# Nanobody mutations against a Shewanella GCN5-related N-acetyltransferase

The target is a GCN5-related N-acetyltransferase from Shewanella.

Target sequence: MDGLQLTSLELKAHSEADLPFLLQLYTSVRRDEFAAANWPESQLNLFLSEQFSAQYRYYCQHYSTDRFDIIYYQNQAVGRLFVDYWLDENQEIRIVDISLMPEYRGIGIASCLLEQLFIEAETLGLTVSIHVERNNPARALYERLGFKLKTQTDEVYLLMEWQAAS

Starting nanobody, numbered sequentially along the chain: EVQLVESGGRLVRTGGSLRLSCAASGFTFSEAFMGWFRQAPGKEREVVAAISASGGRTWHADSVKGRFTISRDNAKNTVYLQMNSLKPEDTAVYYCAADVEDYDIGLFLRYWGQGTQVTVSS

The predicted pose of the binder on its target:
Amino acid sequence: MDGLQLTSLELKAHSEADLPFLLQLYTSVRRDEFAAANWPESQLNLFLSEQFSAQYRYYCQHYSTDRFDIIYYQNQAVGRLFVDYWLDENQEIRIVDISLMPEYRGIGIASCLLEQLFIEAETLGLTVSIHVERNNPARALYERLGFKLKTQTDEVYLLMEWQAAS
Amino acid sequence: EVQLVESGGRLVRTGGSLRLSCAASGFTFSEAFMGWFRQAPGKEREVVAAISASGGRTWHADSVKGRFTISRDNAKNTVYLQMNSLKPEDTAVYYCAADVEDYDIGLFLRYWGQGTQVTVSS
């Protein structure tokens, strides 16, 4: 945790101007899948740009994007935290995506942002939910933060939920 | 329900050829990128090839470039992997994969088939 300055951490709503960064972030998250394939960077970037565009289009069609935020640390864009507030039937904050550039992982940024989200959820009387692939190592982080299995959505993905202590 | 079902894996000799198929359902196939991955015993799963939704762009891993060709038939909701000049190191379980919309979950997620075994003998 040495070097993390909490006052330097900020969320700002994304706009179309942020799409180049969001693509860079998406590519950085998926690059390791292709390391053994040794694809030329320009070909990999083209492939991943098409995948990112499909994901982004789907999310914008199916979610309210008011809280689709860019994570800033020390005035630099370092990640995204995309959430949607389901205030009607579900009474929950749905995490659509959380990700960080590689050099900003493992220093507590994600944990800090999720704990801030839990405070907001408690204030609003909401739960927080996220889908996690069954074998995703990040599952351990979510469990340490207090997420618990709610449903096995299918053979591949789990729905995990955080609830305030009552 | 998203389903990907691979078929065509079998035992072949070094230098032989084999064609794998993956039948897809439960999503809009013509709008989905498709990929083939493989996992050899004791190794991590690795990407072998990928193909754009229209089929106009393809990508192949260096280890298979020139020998394997990914293709798709959007009318049949099927993606293929033509495998030529097979080597013992191509022995693996081959998986079809797609990043697709899942309306029940509300996310754009990576899905996998159950895999088909390819074994290349000397």
């Amino acid at each position: 945790m040495d070097g993390l300055q909490l006052t330097s951490l900020e969320l700002k709503a994304h706009s179309e101007a942020d799409l180049p960064f969001l693509l860079q972030l998406y590519t950085s998250v998926r690059r390791d899948e292709f390391a053994a394939a040794n694809w030329p960077e320009s070909q990999l970037n083209l492939f991943l740009s098409e995948q990112f565009s499909a994901q982004y289009r789907y999310y914008c069609q199916h979610y309210s994007t008011d809280r689709f935020d860019i994570i800033y640390y020390q005035n630099q864009a370092v990640g995204r935290l995309f959430v949607d507030y389901w205030l009607d039937e579900n009474q929950e904050i749905r995490i659509v995506d959380i990700s960080l550039m590689p050099e900003y992982r493992g220093i507590g940024i994600a944990s800090c942002l999720l704990e801030q989200l839990f405070i907001e959820a408690e204030t609003l009387g909401l739960t927080v939910s996220i889908h996690v692939e069954r074998n995703n190592p990040a599952r351990a982080l979510y469990e340490r933060l207090g997420f618990k299995l709610k449903t096995q959505t299918d053979e591949v993905y789990l729905l995990m939920e955080w609830q305030a202590a009552s | 329900e998203v389903q990907l079902v691979e078929s065509g894996g079998r035992l072949v000799r070094t230098g032989g050829s084999l064609r794998l198929s993956c039948a897809a359902s439960g999503f809009t196939f013509s709008e989905a990128f498709m990929g083939w991955f493989r996992q050899a015993p004791g190794k991590e799963r690795e990407v072998v090839a990928a193909i754009s939704a229209s089929g106009g762009r393809t990508w192949h891993a260096d280890s298979v470039k020139g020998r394997f060709t990914i293709s798709r038939d959007n009318a049949k909701n099927t993606v293929y992997l033509q495998m030529n000049s097979l080597k013992p190191e191509d022995t693996a379980v081959y998986y079809c994969a797609a990043d697709v919309e899942d309306y029940d979950i509300g996310l754009f997620l990576r899905y996998w088939g159950q895999g088909t075994q390819v074994t290349v003998s000397s």

All structures and binding outcomes here are computed, and none is measured.

## E31D

Predicted binding after E31D is about the same. Neither acid at this CDR1 position makes steady contact with the target, which probably explains why shortening it matters little. The starting sequence remains the working design.

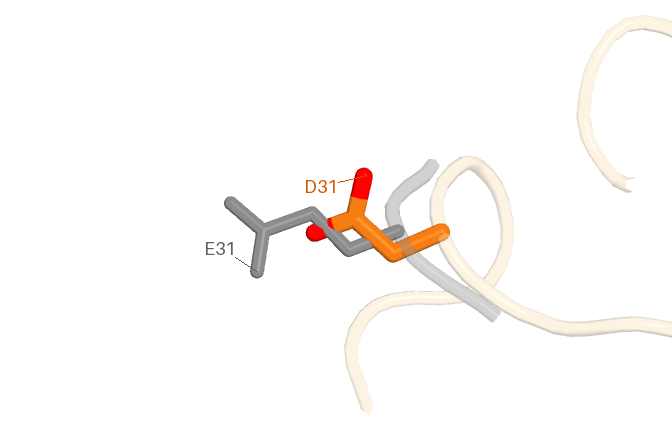
E31D, with the old side chain gray and the new one orange; target residues, blue in close-ups, are too distant to appear here. Each close-up shows one of several predicted models, with close polar atoms joined by dashes; the discussion ignores those that don't recur across predictions.

## F33E+R110E

F33E+R110E leaves the binder's modelled hold far looser, and the mutant cannot be placed reliably. In the working design, F33 in CDR1 rests against target F47, E50 and Q51, while R110 in CDR3 forms a salt bridge with target E33. Both mutations would put an acid near a target acid, and one also removes an aromatic ring. Either could account for the loss.

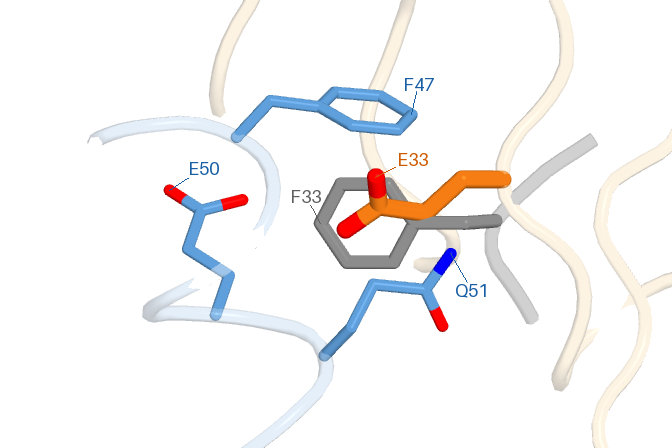
F33E with target F47, E50 and Q51.

## R110W

According to the prediction, R110W makes the binder worse at holding the target. R110 pairs with target E33 and hydrogen-bonds through its backbone to target Y157, but also lies near the positive target R30. Tryptophan gives no dependable binding position, suggesting that the salt bridge is worth more than relief from that repulsion.

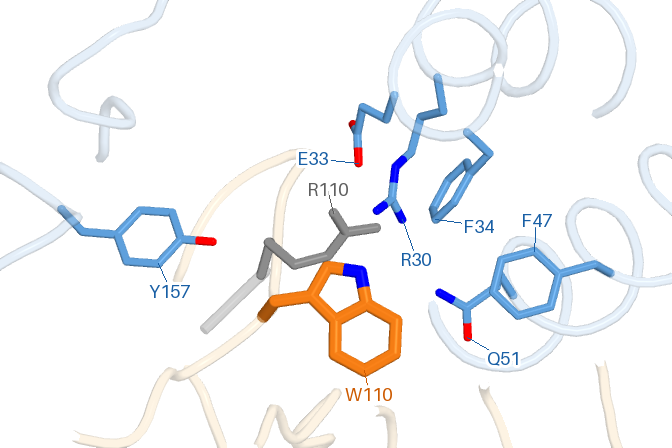
R110W with target R30, E33, F34, F47, Q51 and Y157.

## W59F+D99N

Computed binding after W59F+D99N is roughly unchanged, although the binder shifts. W59 in CDR2 touches target W39, Q43, L46 and F47. Phenylalanine touches target P40, Q43 and F47, without tryptophan's hydrogen bond to the Q43 backbone. In CDR3, D99N trades a salt bridge to target R30 and a hydrogen bond to Q51 for contact with target F34. New packing of binder F33 against target F34 and W39 may compensate. Neither mutation is kept.

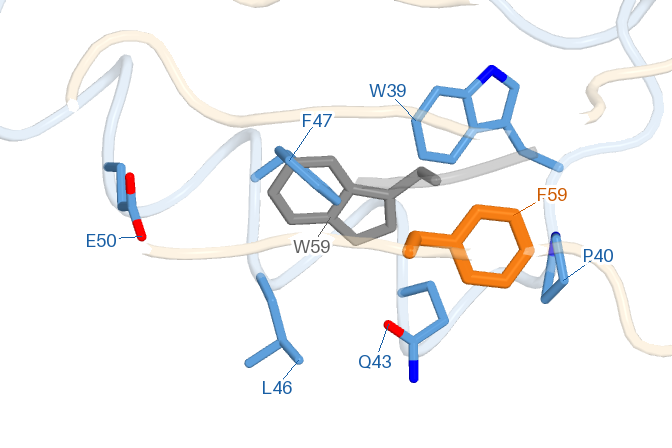
W59F with target W39, P40, Q43, L46, F47 and E50.

## I105R

I105R loosens the predicted hold and leaves the binder's placement uncertain. I105 in CDR3 lies against target H131, T153 and Y157, a patch that appears to suit a compact hydrophobic side chain better than a long, charged one.

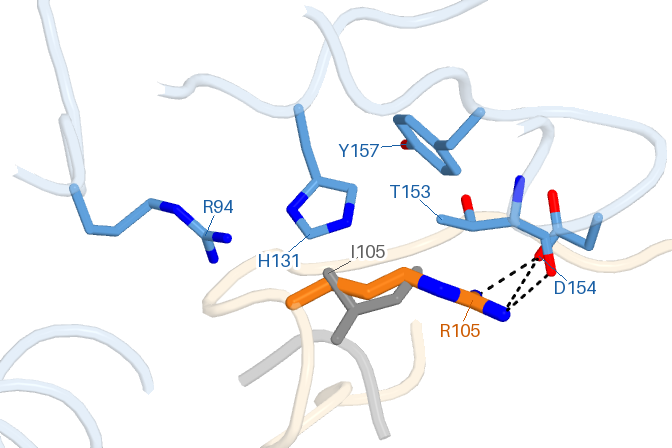
I105R with target R94, H131, T153, D154 and Y157.

## R110Q

R110Q is predicted to make the binder worse at gripping the target, and no trustworthy complex emerges. Glutamine is polar and flexible but cannot form the salt bridge to target E33. With tryptophan also unfavorable, the likely requirement here is positive charge.

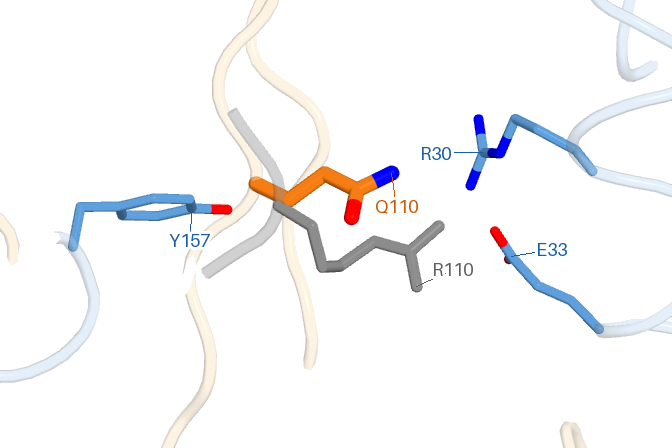
R110Q laid onto the earlier design's pose, with target R30, E33 and Y157.

## R57L

Modelled binding after R57L is stronger. R57 in CDR2 touches target L46 and forms a salt bridge with target E50. Leucine gives up the bridge and keeps the L46 contact, while binder framework residue F37 gains contact with target E33. A nonpolar side chain may simply be a better neighbor for the leucine on this target helix. This mutant becomes the working design.

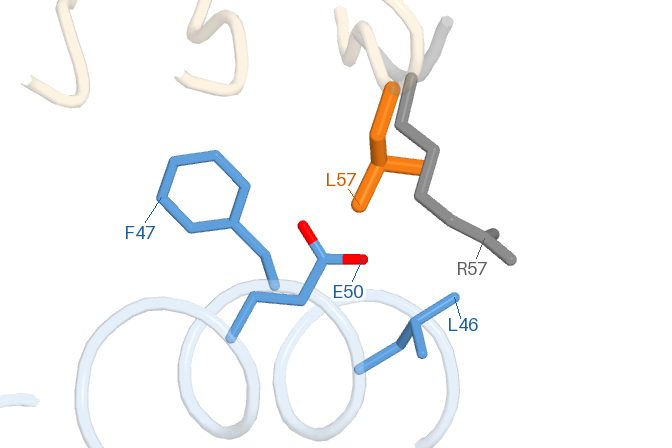
R57L with target L46, F47 and E50.

## E101Y

E101Y leaves the computed hold far looser than that of the working design. E101 in CDR3 leans against target Y58, which might seem a good partner for another ring. The mutant has no reliable placement, however, so the contacts do not explain the loss. The working design stays as it is.

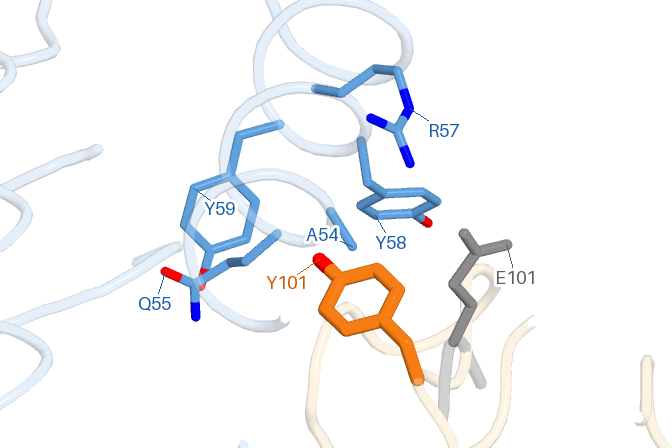
E101Y with target A54, Q55, R57, Y58 and Y59.

## E101Y+G106R

According to the prediction, E101Y+G106R makes the binder far better at holding the target. Where E101 touches only target Y58, Y101 also packs against target H62 and hydrogen-bonds to it. R106, also in CDR3, keeps glycine's backbone hydrogen bond to target Y63, adds packing there, and bonds to the H62 backbone. Elsewhere, binder E31 gains a hydrogen bond to target Y58, and the backbone of binder S54 gains one to target E50.

G106R is the only difference from the previous mutant, so it is decisive when Y101 is present, perhaps by anchoring the loop where the tyrosine fits. It is not tested alone. Both mutations join R57L in the working design.

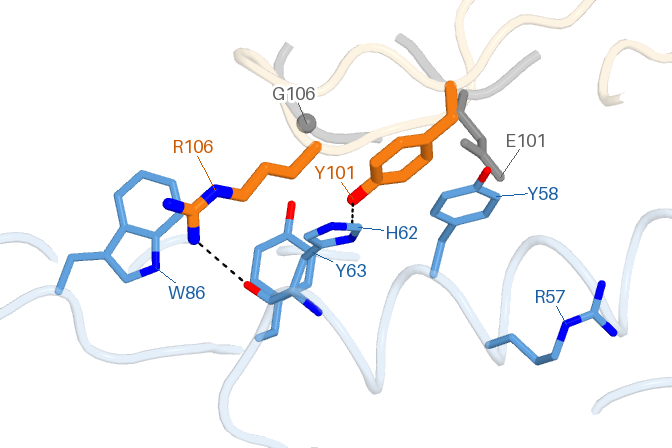
E101Y+G106R with target R57, Y58, H62, Y63 and W86.

## W59F

Expected binding after W59F is about the same. In this working design, W59 meets target F34, A36, A37, W39 and F47, and phenylalanine keeps all but A36. The smaller ring seems adequate for this hydrophobic patch but offers no advantage, so W59 stays.

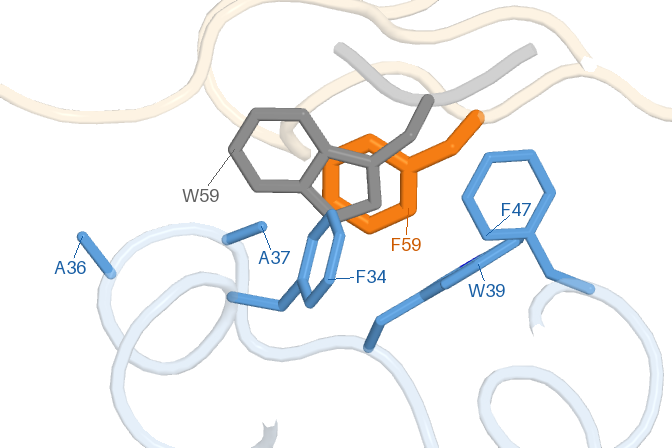
W59F with target F34, A36, A37, W39 and F47.

## F33A

F33A leaves the predicted grip far looser. Binder F33 sits against target F34, F47 and Q51. Alanine still reaches the last two but loses F34, and binder S54, L57 and W59 also lose contacts. The ring probably both fills hydrophobic space and supports the fit of CDR2.

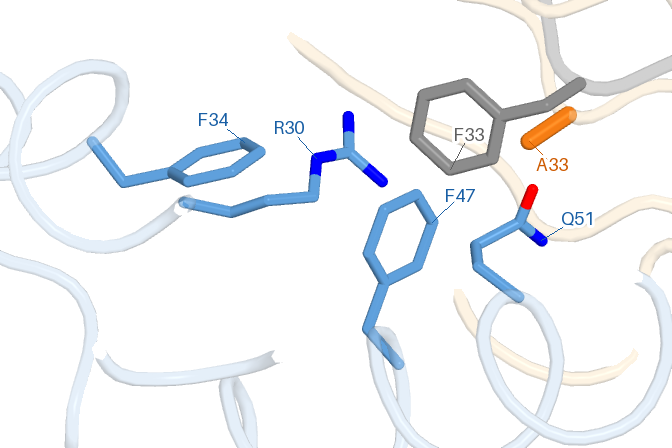
F33A with target R30, F34, F47 and Q51.

## D99G

By computation, D99G makes the binder far worse at holding the target, and its position becomes uncertain. Glycine removes the salt bridge to target R30 and the hydrogen bond to target Q51. Since asparagine is tolerated in the earlier W59F+D99N mutant, the cause may be the missing side chain or a floppier CDR3 as much as the lost charge.

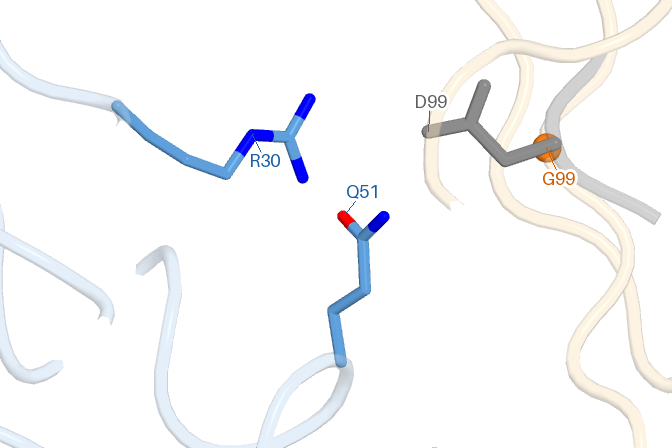
D99G laid onto the earlier design's pose, with target R30 and Q51.

## S54E+Y101E

Predicted binding after S54E+Y101E is far weaker, and the binder shifts. S54 in CDR2 hydrogen-bonds to target E50 through both backbone and side chain, whereas glutamate finds no lasting partner, possibly because the acids repel. Y101E keeps contact with target Y58 but loses H62. The effects of the two mutations cannot be separated.

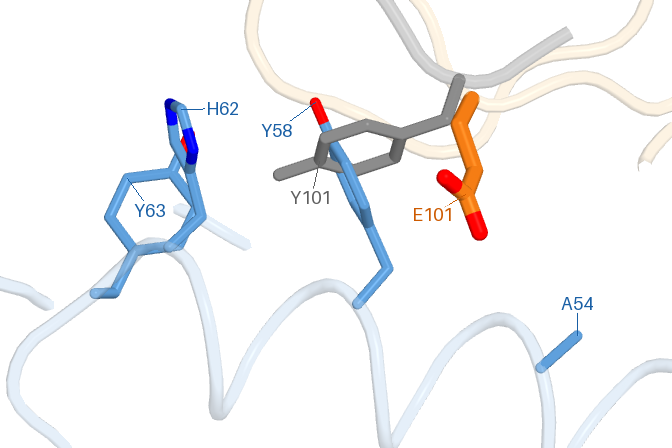
Y101E with target A54, Y58, H62 and Y63.

## L107Y

L107Y greatly loosens the modelled hold. L107 in CDR3 nestles against target Y59 and H131, while tyrosine makes no consistent contact. Binder Y101 and R106 also lose their hydrogen bonds to target H62, and binder Y103 loses its bond to target Y58. The larger ring may not fit, displacing the surrounding loop.

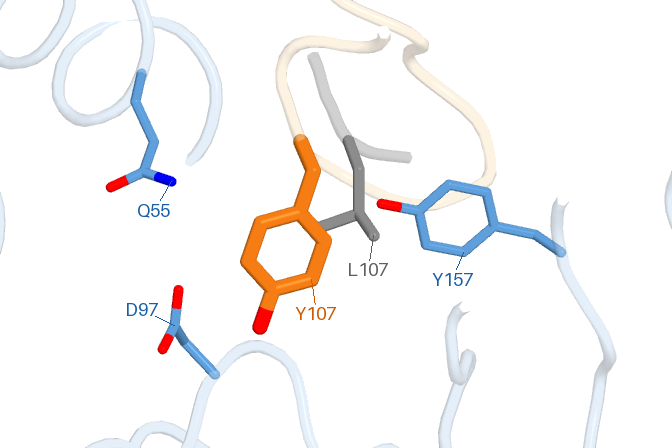
L107Y with the old binder laid onto the new pose, beside target Q55, D97 and Y157.

## A50S

A50S is predicted to make the binder far worse at holding the target. A50 in CDR2 touches target F47, and a hydroxyl may be costly to bury against that ring. This reading is tentative, because the mutant yields no dependable complex.

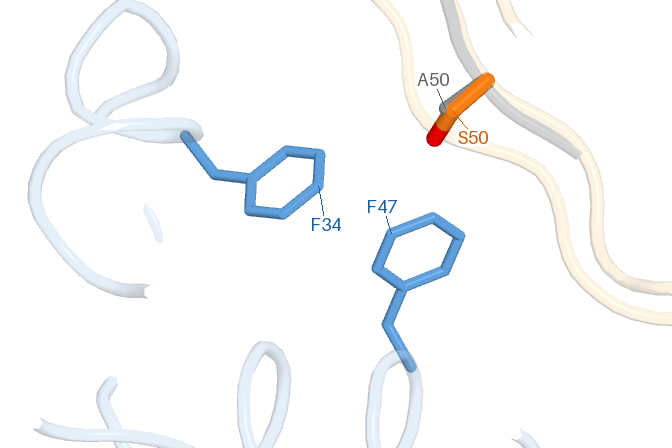
A50S laid onto the earlier design's pose, with target F34 and F47.

## F33I+Y101H

Computed binding after F33I+Y101H is far weaker, with no settled placement. Isoleucine puts a branched side chain where a flat ring meets target F34, F47 and Q51. Histidine has less reach than tyrosine toward target Y58 and H62. Either change could be responsible, and neither is kept.

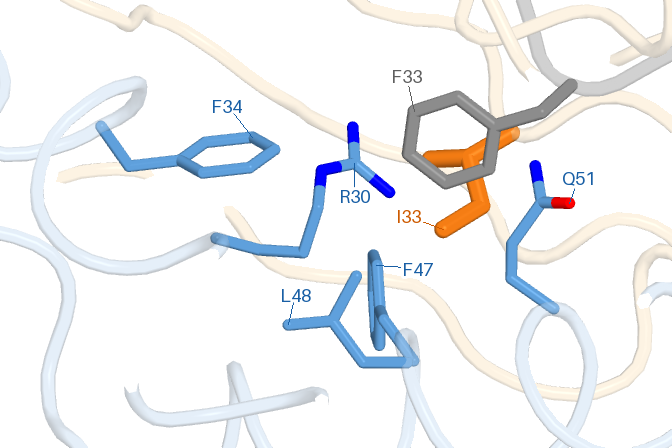
F33I with target R30, F34, F47, L48 and Q51.

## R57L+E101Y+G106R

The best design of the series carries R57L+E101Y+G106R. It is predicted to bind far better than the start, and its interface is modelled with confidence.

Final sequence: EVQLVESGGRLVRTGGSLRLSCAASGFTFSEAFMGWFRQAPGKEREVVAAISASGGLTWHADSVKGRFTISRDNAKNTVYLQMNSLKPEDTAVYYCAADVYDYDIRLFLRYWGQGTQVTVSS

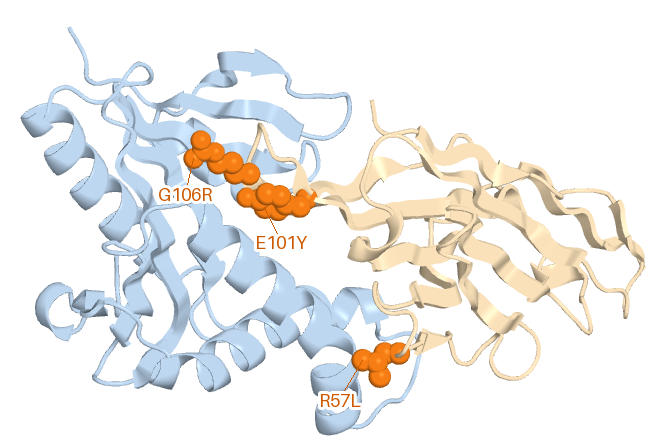
The whole final complex, with the target pale blue, the binder pale orange and the side chains of R57L+E101Y+G106R as orange spheres.

## What the predictions favor

Around target F34, L46 and F47, the predictions favor nonpolar binder side chains: phenylalanine at 33, alanine at 50, leucine at 57, and tryptophan or phenylalanine at 59. Nearby, binder S54 supplies hydrogen bonds to target E50.

In CDR3, they favor Y101 together with R106 against target Y58, H62 and Y63, and aliphatic residues at 105 and 107 beside target H131. They also favor keeping binder R110 opposite target E33 and binder D99 opposite target R30, although asparagine at 99 is tolerated alongside W59F.

They argue against shrinking binder position 33 to alanine or 99 to glycine, adding a hydroxyl at 50, placing arginine at 105 or tyrosine at 107, removing the positive charge at 110, and introducing Y101 without R106.